Client: The target is a UPF0175 family protein: MSTVTLSIPDETAEALRVAPEAVGDELRILAAMKLFEMGRLSSGKAAALAGIPRTVFLMKLGEYGVDAFDLSLEDLEKEARLGPSDL

The starting minibinder is: SMRRRLARELARKVLPELFAGVPSEYRESLFKNLSEYFASFSEDEIKKAMALLEAGKITDFLLHLIRVTKDSKNPKHKSALAAIIVAANQ

This is the structural model for those sequences.
């Protein structure tokens, strides 16, 4: 387990419009989605960074407007026919 | 509407069958997203999905969802499809 501590200017933290105790979680979810979109993290590792189940993470991508097209339909079809492709 | 009622019925079947391992705090959000996704289908597409799932033909069910969703421009649709495929294979 690695721990990272962030210092955020008060006026910037207030602009996020979340409870102060939820700022860290909000930042983790947003970073996870962007790193996934960029191809830097798998959906499993991104979900772990966000601290939520992988299926929930994938469902949330659409809510945040993240392009899930980086999940190839061809790969999804293969997974549907054969099961998880990460053998 | 009949389509929306059928979509909610399909979501109620999918959620416990495929998402059983997900903590209960996410259930309402998953149900709302699944219902919205299936409500984008035609009535006939929902009925076919329901019949495949009820028959235990999970691979055919997933392939049907892929066919319905492949040309969608709504990012929520592909997001939901990906989540369902992953849930079915866990």
């Amino acid at each position: 387990m690695s721990t990272v501590t962030l210092s955020i200017p008060d006026e910037t933290a207030e602009a996020l419009r979340v409870a102060p105790e939820a700022v860290g979680d909000e930042l983790r979810i947003l970073a996870a989605m962007k790193l996934f979109e960029m191809g830097r993290l798998s959906s499993g590792k991104a979900a772990a960074l966000a601290g939520i189940p992988r299926t929930v993470f994938l469902m949330k991508l659409g809510e945040y407007g993240v392009d899930a097209f980086d999940l190839s339909l061809e790969d999804l079809e293969k997974e549907a026919r054969l099961g998880p492709s990460d053998l | 509407s009949m389509r929306r009622r059928l979509a909610r019925e399909l979501a109620r079947k999918v959620l416990p069958e495929l998402f059983a391992g997900v903590p209960s705090e996410y259930r309402e959000s998953l149900f709302k997203n699944l219902s919205e996704y299936f409500a984008s289908f035609s009535e006939d597409e929902i009925k076919k999905a329901m019949a495949l799932l009820e028959a235990g033909k999970i691979t055919d069910f997933l392939l049907h969802l892929i066919r319905v969703t492949k040309d969608s421009k709504n990012p929520k649709h592909k997001s939901a499809l990906a989540a369902i495929i992953v849930a079915a294979n866990q």

Consultant: All structures and binding effects here are computed predictions, not measurements.

Client: True or false: K32A is predicted to bind less tightly than the starting design.

Consultant: False; predicted binding is roughly equal. Neither lysine nor alanine at this site on binder helix 2 keeps contact with the target. The starting design remains the parent, our best so far.

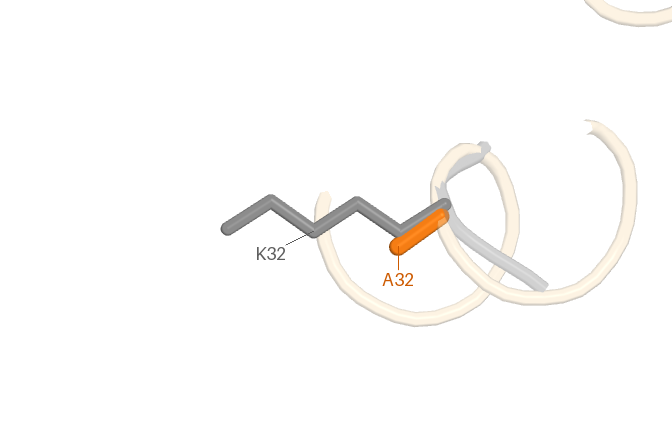
K32A, with the old side chain gray and the new one orange; target residues, blue in close-ups, are too distant to appear. Dashes in these pictures mark polar contacts in a single prediction; only those that persist from model to model count as bonds in the text.

Client: In your view, is A82W a gain or a loss?

Consultant: A predicted gain. On binder helix 5, alanine touches target L76, whereas tryptophan reaches target F36, L58, L61 and L71. The larger side chain probably fills space that alanine leaves empty. This becomes the parent.

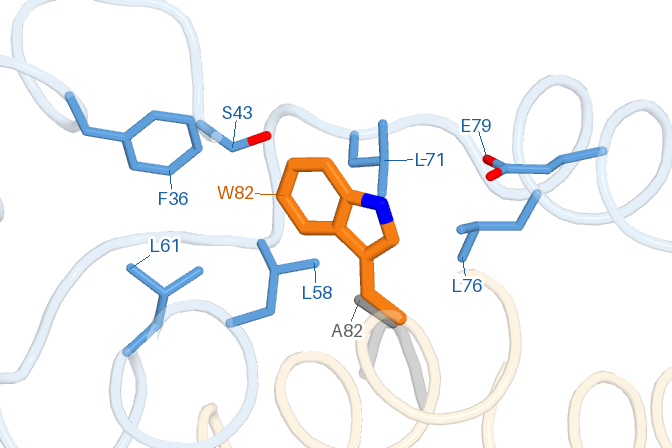
A82W among target F36, L58, L61, L71 and L76.

Client: Tell me whether A83H gains or loses predicted affinity.

Consultant: It loses heavily in the prediction. Binder A83 lies against target L58 and M59, where a ring may not fit. That is an inference, since the variant cannot be placed reliably on the target.

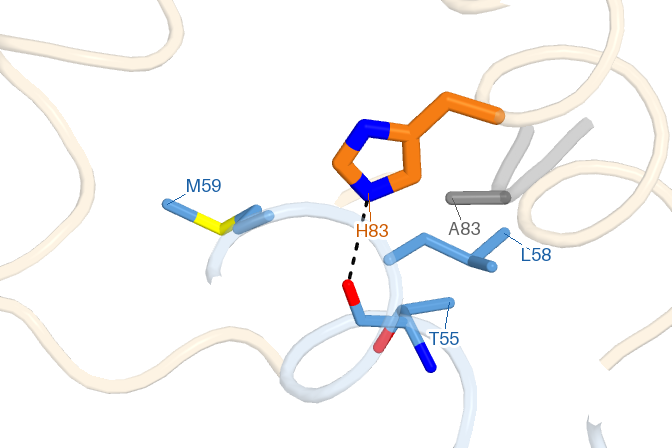
A83H beside target T55, L58 and M59.

Client: True or false: E28A/W82R weakens modelled binding.

Consultant: False; modelled binding is tighter. Binder position 28 stays clear of the target either way. Arginine gives up most of tryptophan's hydrophobic partners, but lies along target L58, A68 and L76 and forms salt bridges with target D70 and E79. Those may outweigh the nearby positive charge of target R54, though this round isolates neither mutation. Both carry forward into the new parent.

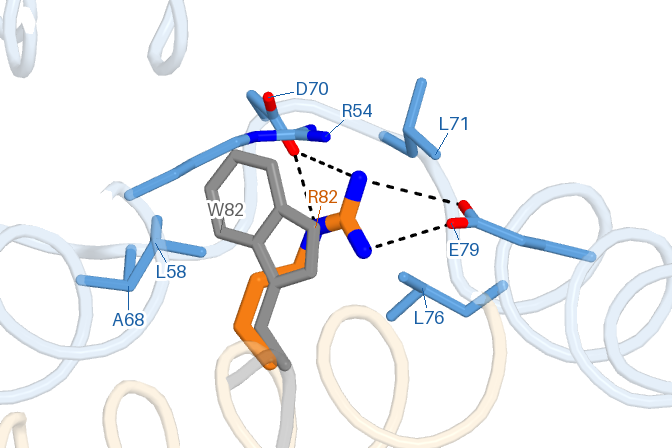
W82R with target R54, L58, D70 and E79.

Client: Would you call R82A a gain or a loss?

Consultant: A large predicted loss. Alanine only grazes target L58, and the salt bridges disappear. Because E28A is still present, this points to the arginine as an important contributor.

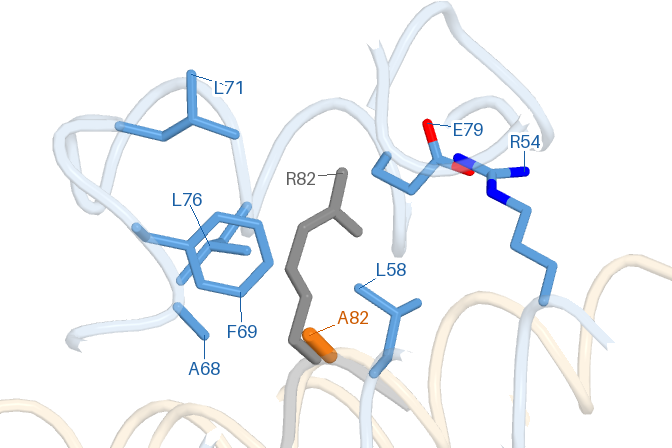
R82A near target L58, A68, L76 and E79.

Client: Does N33Y gain or lose computed affinity?

Consultant: Computed affinity falls sharply. On binder helix 2, asparagine rests against target M59 and hydrogen-bonds to target E63. Tyrosine keeps both interactions and adds target K60, so the contacts don't explain the loss.

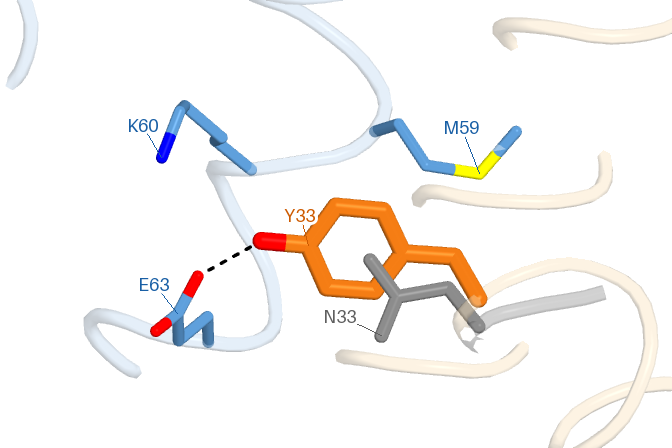
N33Y beside target M59, K60 and E63.

Client: True or false: N89S is expected to bind less tightly than the parent.

Consultant: True, weaker binding is expected. Near the binder's end, asparagine hydrogen-bonds to target E79 and touches target G83 and L87. Serine meets only target P84, and is probably too short to keep that bond.

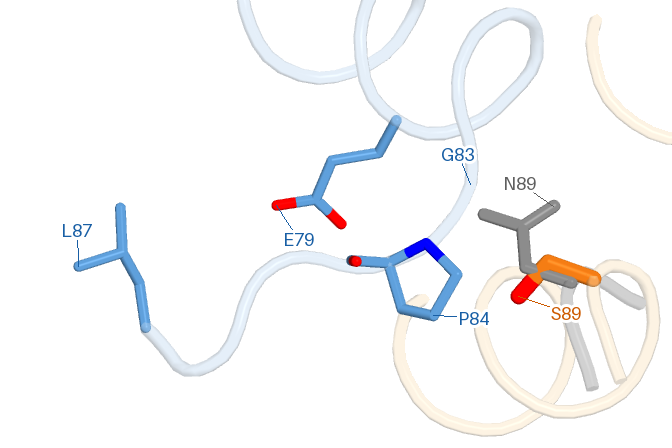
N89S with target E79, G83, P84 and L87.

Client: Is A83V a gain or a loss, as you see it?

Consultant: A large predicted loss, with no dependable bound arrangement. The parent's alanine just brushes target T55, L58 and M59. Since polar histidine and hydrophobic valine both fare badly, size is the likely problem.

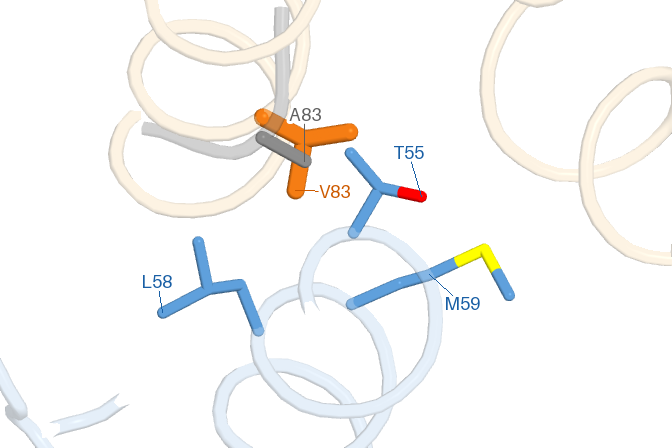
A83V facing target T55, L58 and M59.

Client: Tell me which way I66L moves predicted affinity.

Consultant: Far down in the prediction. On binder helix 4, both isomers contact target L76 and E77. Elsewhere, binder R82 leaves target L76 and binder P75 leaves target G65, while other contacts form. Different branching may disturb the fit, but the size of the loss is unexplained.

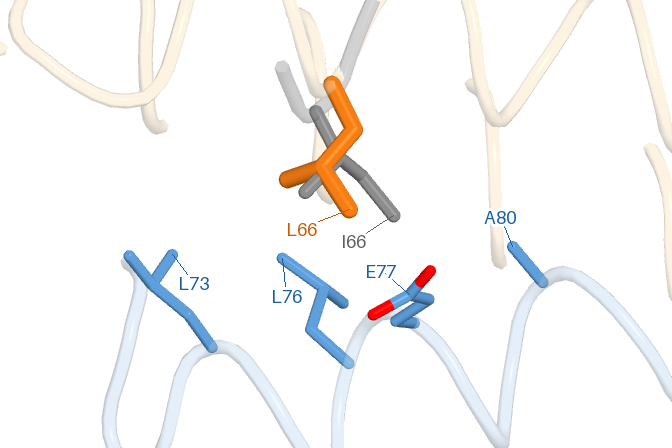
I66L among target L73, L76, E77 and A80.

Client: True or false: L34M/P75K loosens computed binding.

Consultant: True, computed binding is weaker. Methionine on binder helix 2 touches target M59, as leucine does. On binder helix 5, lysine keeps proline's contact with target G65, adds a hydrogen bond to its backbone and reaches target D67. However, binder S79 loses its bond to the backbone of target L58. That may contribute, though neither mutation can be blamed alone.

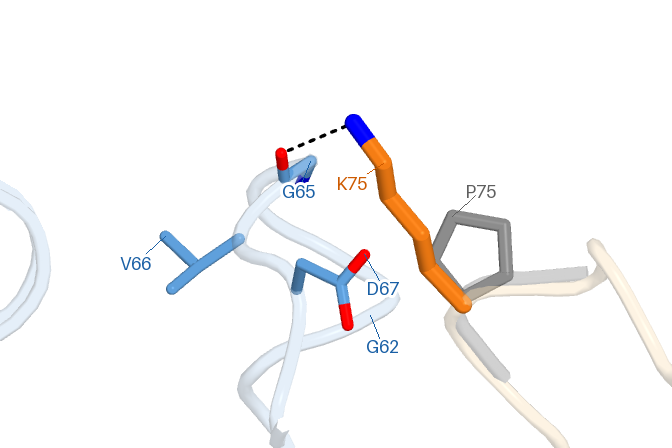
P75K near target G62, G65, V66 and D67.

Client: Would you judge N33W/T59W a gain or a loss?

Consultant: A large predicted loss. Binder W33 keeps asparagine's partners and adds target V56 and K60. On binder helix 4, threonine touches target R81, while tryptophan also covers target A80 and G83. Binder L62 loses target A80, so the bulk may displace existing packing, but the mutations' effects can't be separated.

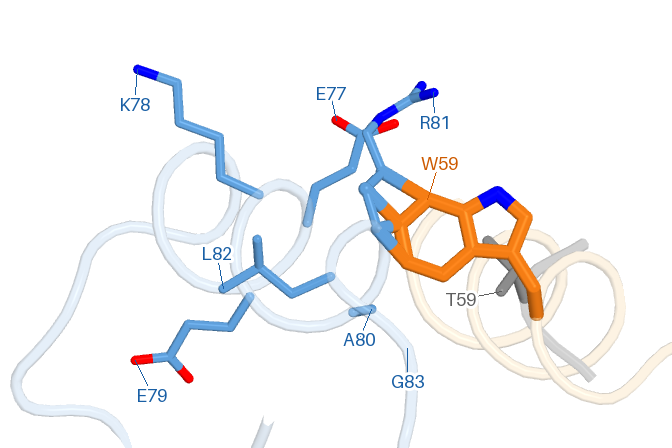
T59W beside target A80, R81 and G83.

Client: Does F19Y/S79A gain or lose modelled affinity?

Consultant: Neither; modelled affinity is about unchanged, and the parent stays. In a binder loop, tyrosine loses phenylalanine's contact with target T55. On binder helix 5, alanine cannot make serine's hydrogen bonds to the backbone of target L58 and G62. New contacts may compensate, including a bond from the backbone of binder L18 to target T55.

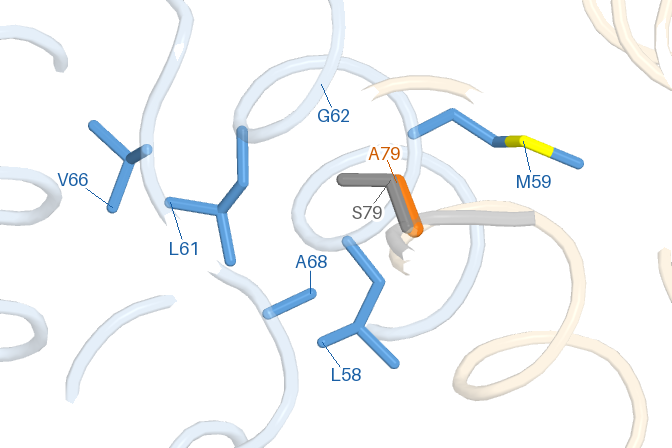
S79A with target L58, M59, G62 and A68.

Client: True or false: I58Q is predicted to weaken binding.

Consultant: True, and the predicted drop is large. Neither residue at this site on binder helix 4 has a lasting target contact, although contacts shift along binder helix 5. Perhaps the hydrophobic isoleucine supports the binder's own fold.

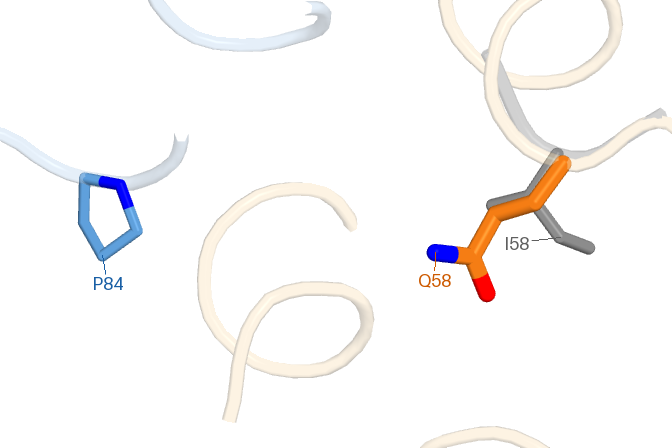
I58Q with target P84.

Client: Do you read L63A as a gain or a loss?

Consultant: A large predicted loss. Leucine on binder helix 4 lies against target E77 and R81, while alanine meets target L82 and D86 instead. Binder T59, L62 and I66 also lose contacts, suggesting that leucine helps seat this target helix.

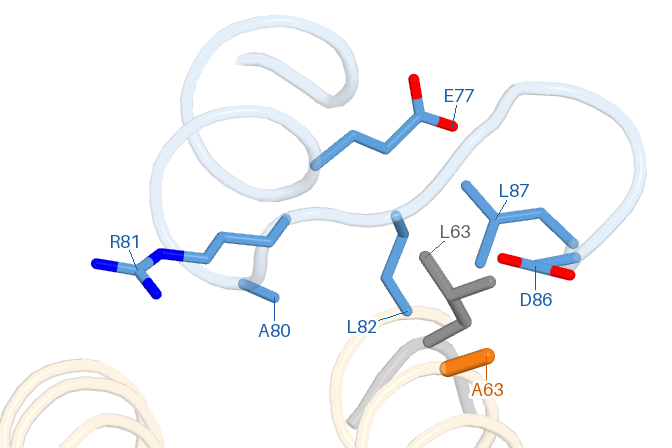
L63A among target E77, R81, L82 and D86.

Client: Tell me whether N33Q raises or lowers expected affinity.

Consultant: Expected affinity is much lower. Glutamine still touches target M59, but bonds to its backbone instead of to target E63. Tyrosine keeps the E63 bond and also fares badly, so asparagine's compact shape may matter beyond that bond.

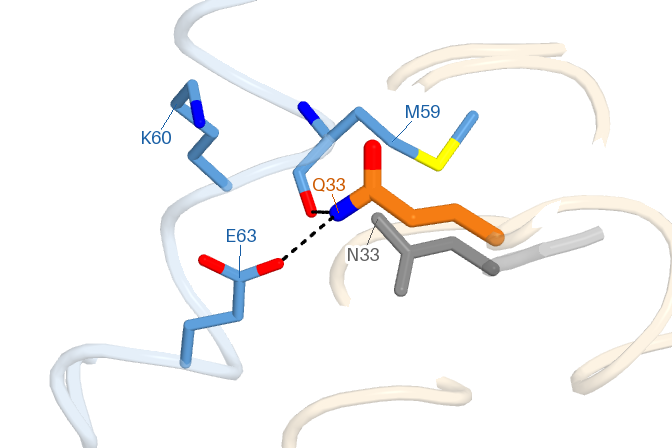
N33Q near target M59, K60 and E63.

Client: True or false: K70N binds less tightly in the prediction.

Consultant: False; predicted binding is about level, so the parent stays. Both side chains on binder helix 4 touch target L73, a contact that apparently needs no positive charge.

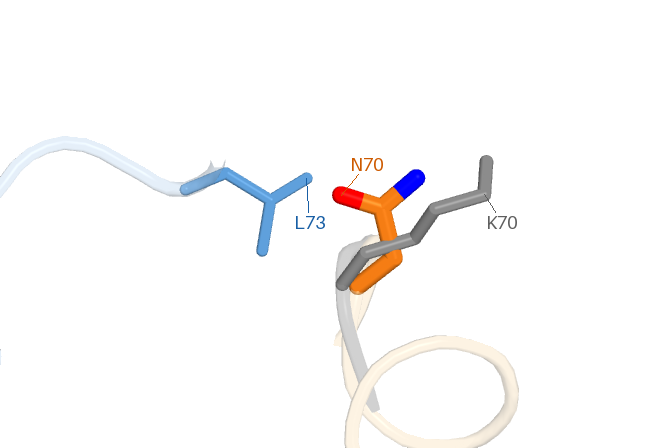
K70N beside target L73.

Client: Is K78E/V86L a gain or a loss, in your view?

Consultant: A large predicted loss. On binder helix 5, glutamate still touches target F69, but replaces lysine's salt bridge to target D67 with a meeting of like charges. Leucine keeps valine's partners, target R54, T55 and L58. Repulsion is a plausible cause, though this round cannot exclude leucine's extra bulk.

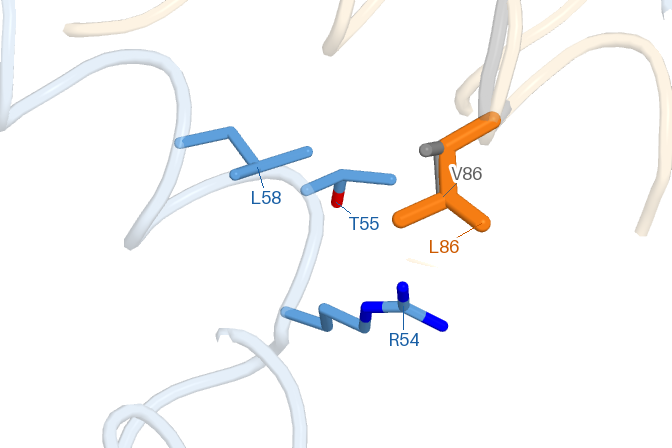
V86L against target R54, T55 and L58.

Client: Which design is best overall?

Consultant: The starting design with E28A/A82R, predicted to bind far better than the original: SMRRRLARELARKVLPELFAGVPSEYRASLFKNLSEYFASFSEDEIKKAMALLEAGKITDFLLHLIRVTKDSKNPKHKSALRAIIVAANQ

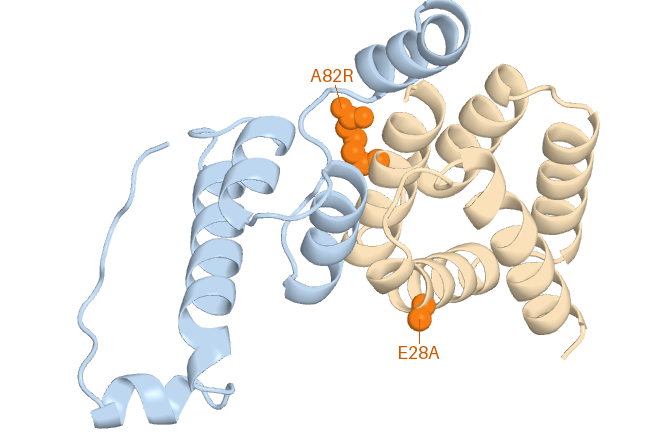
The final complex, with the target pale blue, the binder pale orange and the E28A/A82R side chains as orange spheres.

Client: What does this target want from a binder?

Consultant: The predictions favor close hydrophobic packing with matched charges. On binder helix 5, they favor arginine at 82 reaching target D70 and E79, a small alanine at 83, and asparagine at 89 bonding to target E79. Binder K78 and V86 are best kept, though they are only changed together.

On binder helix 4, they favor L63 and I66 against the target helix around E77, plus a hydrophobic I58. On binder helix 2, they favor compact N33 beside target M59 and E63.

They disfavor larger side chains at binder 33 and 83, shorter ones at binder 63, 82 and 89, and probably a negative charge facing target D67. Even conservative swaps such as I66L and N33Q carry large predicted costs.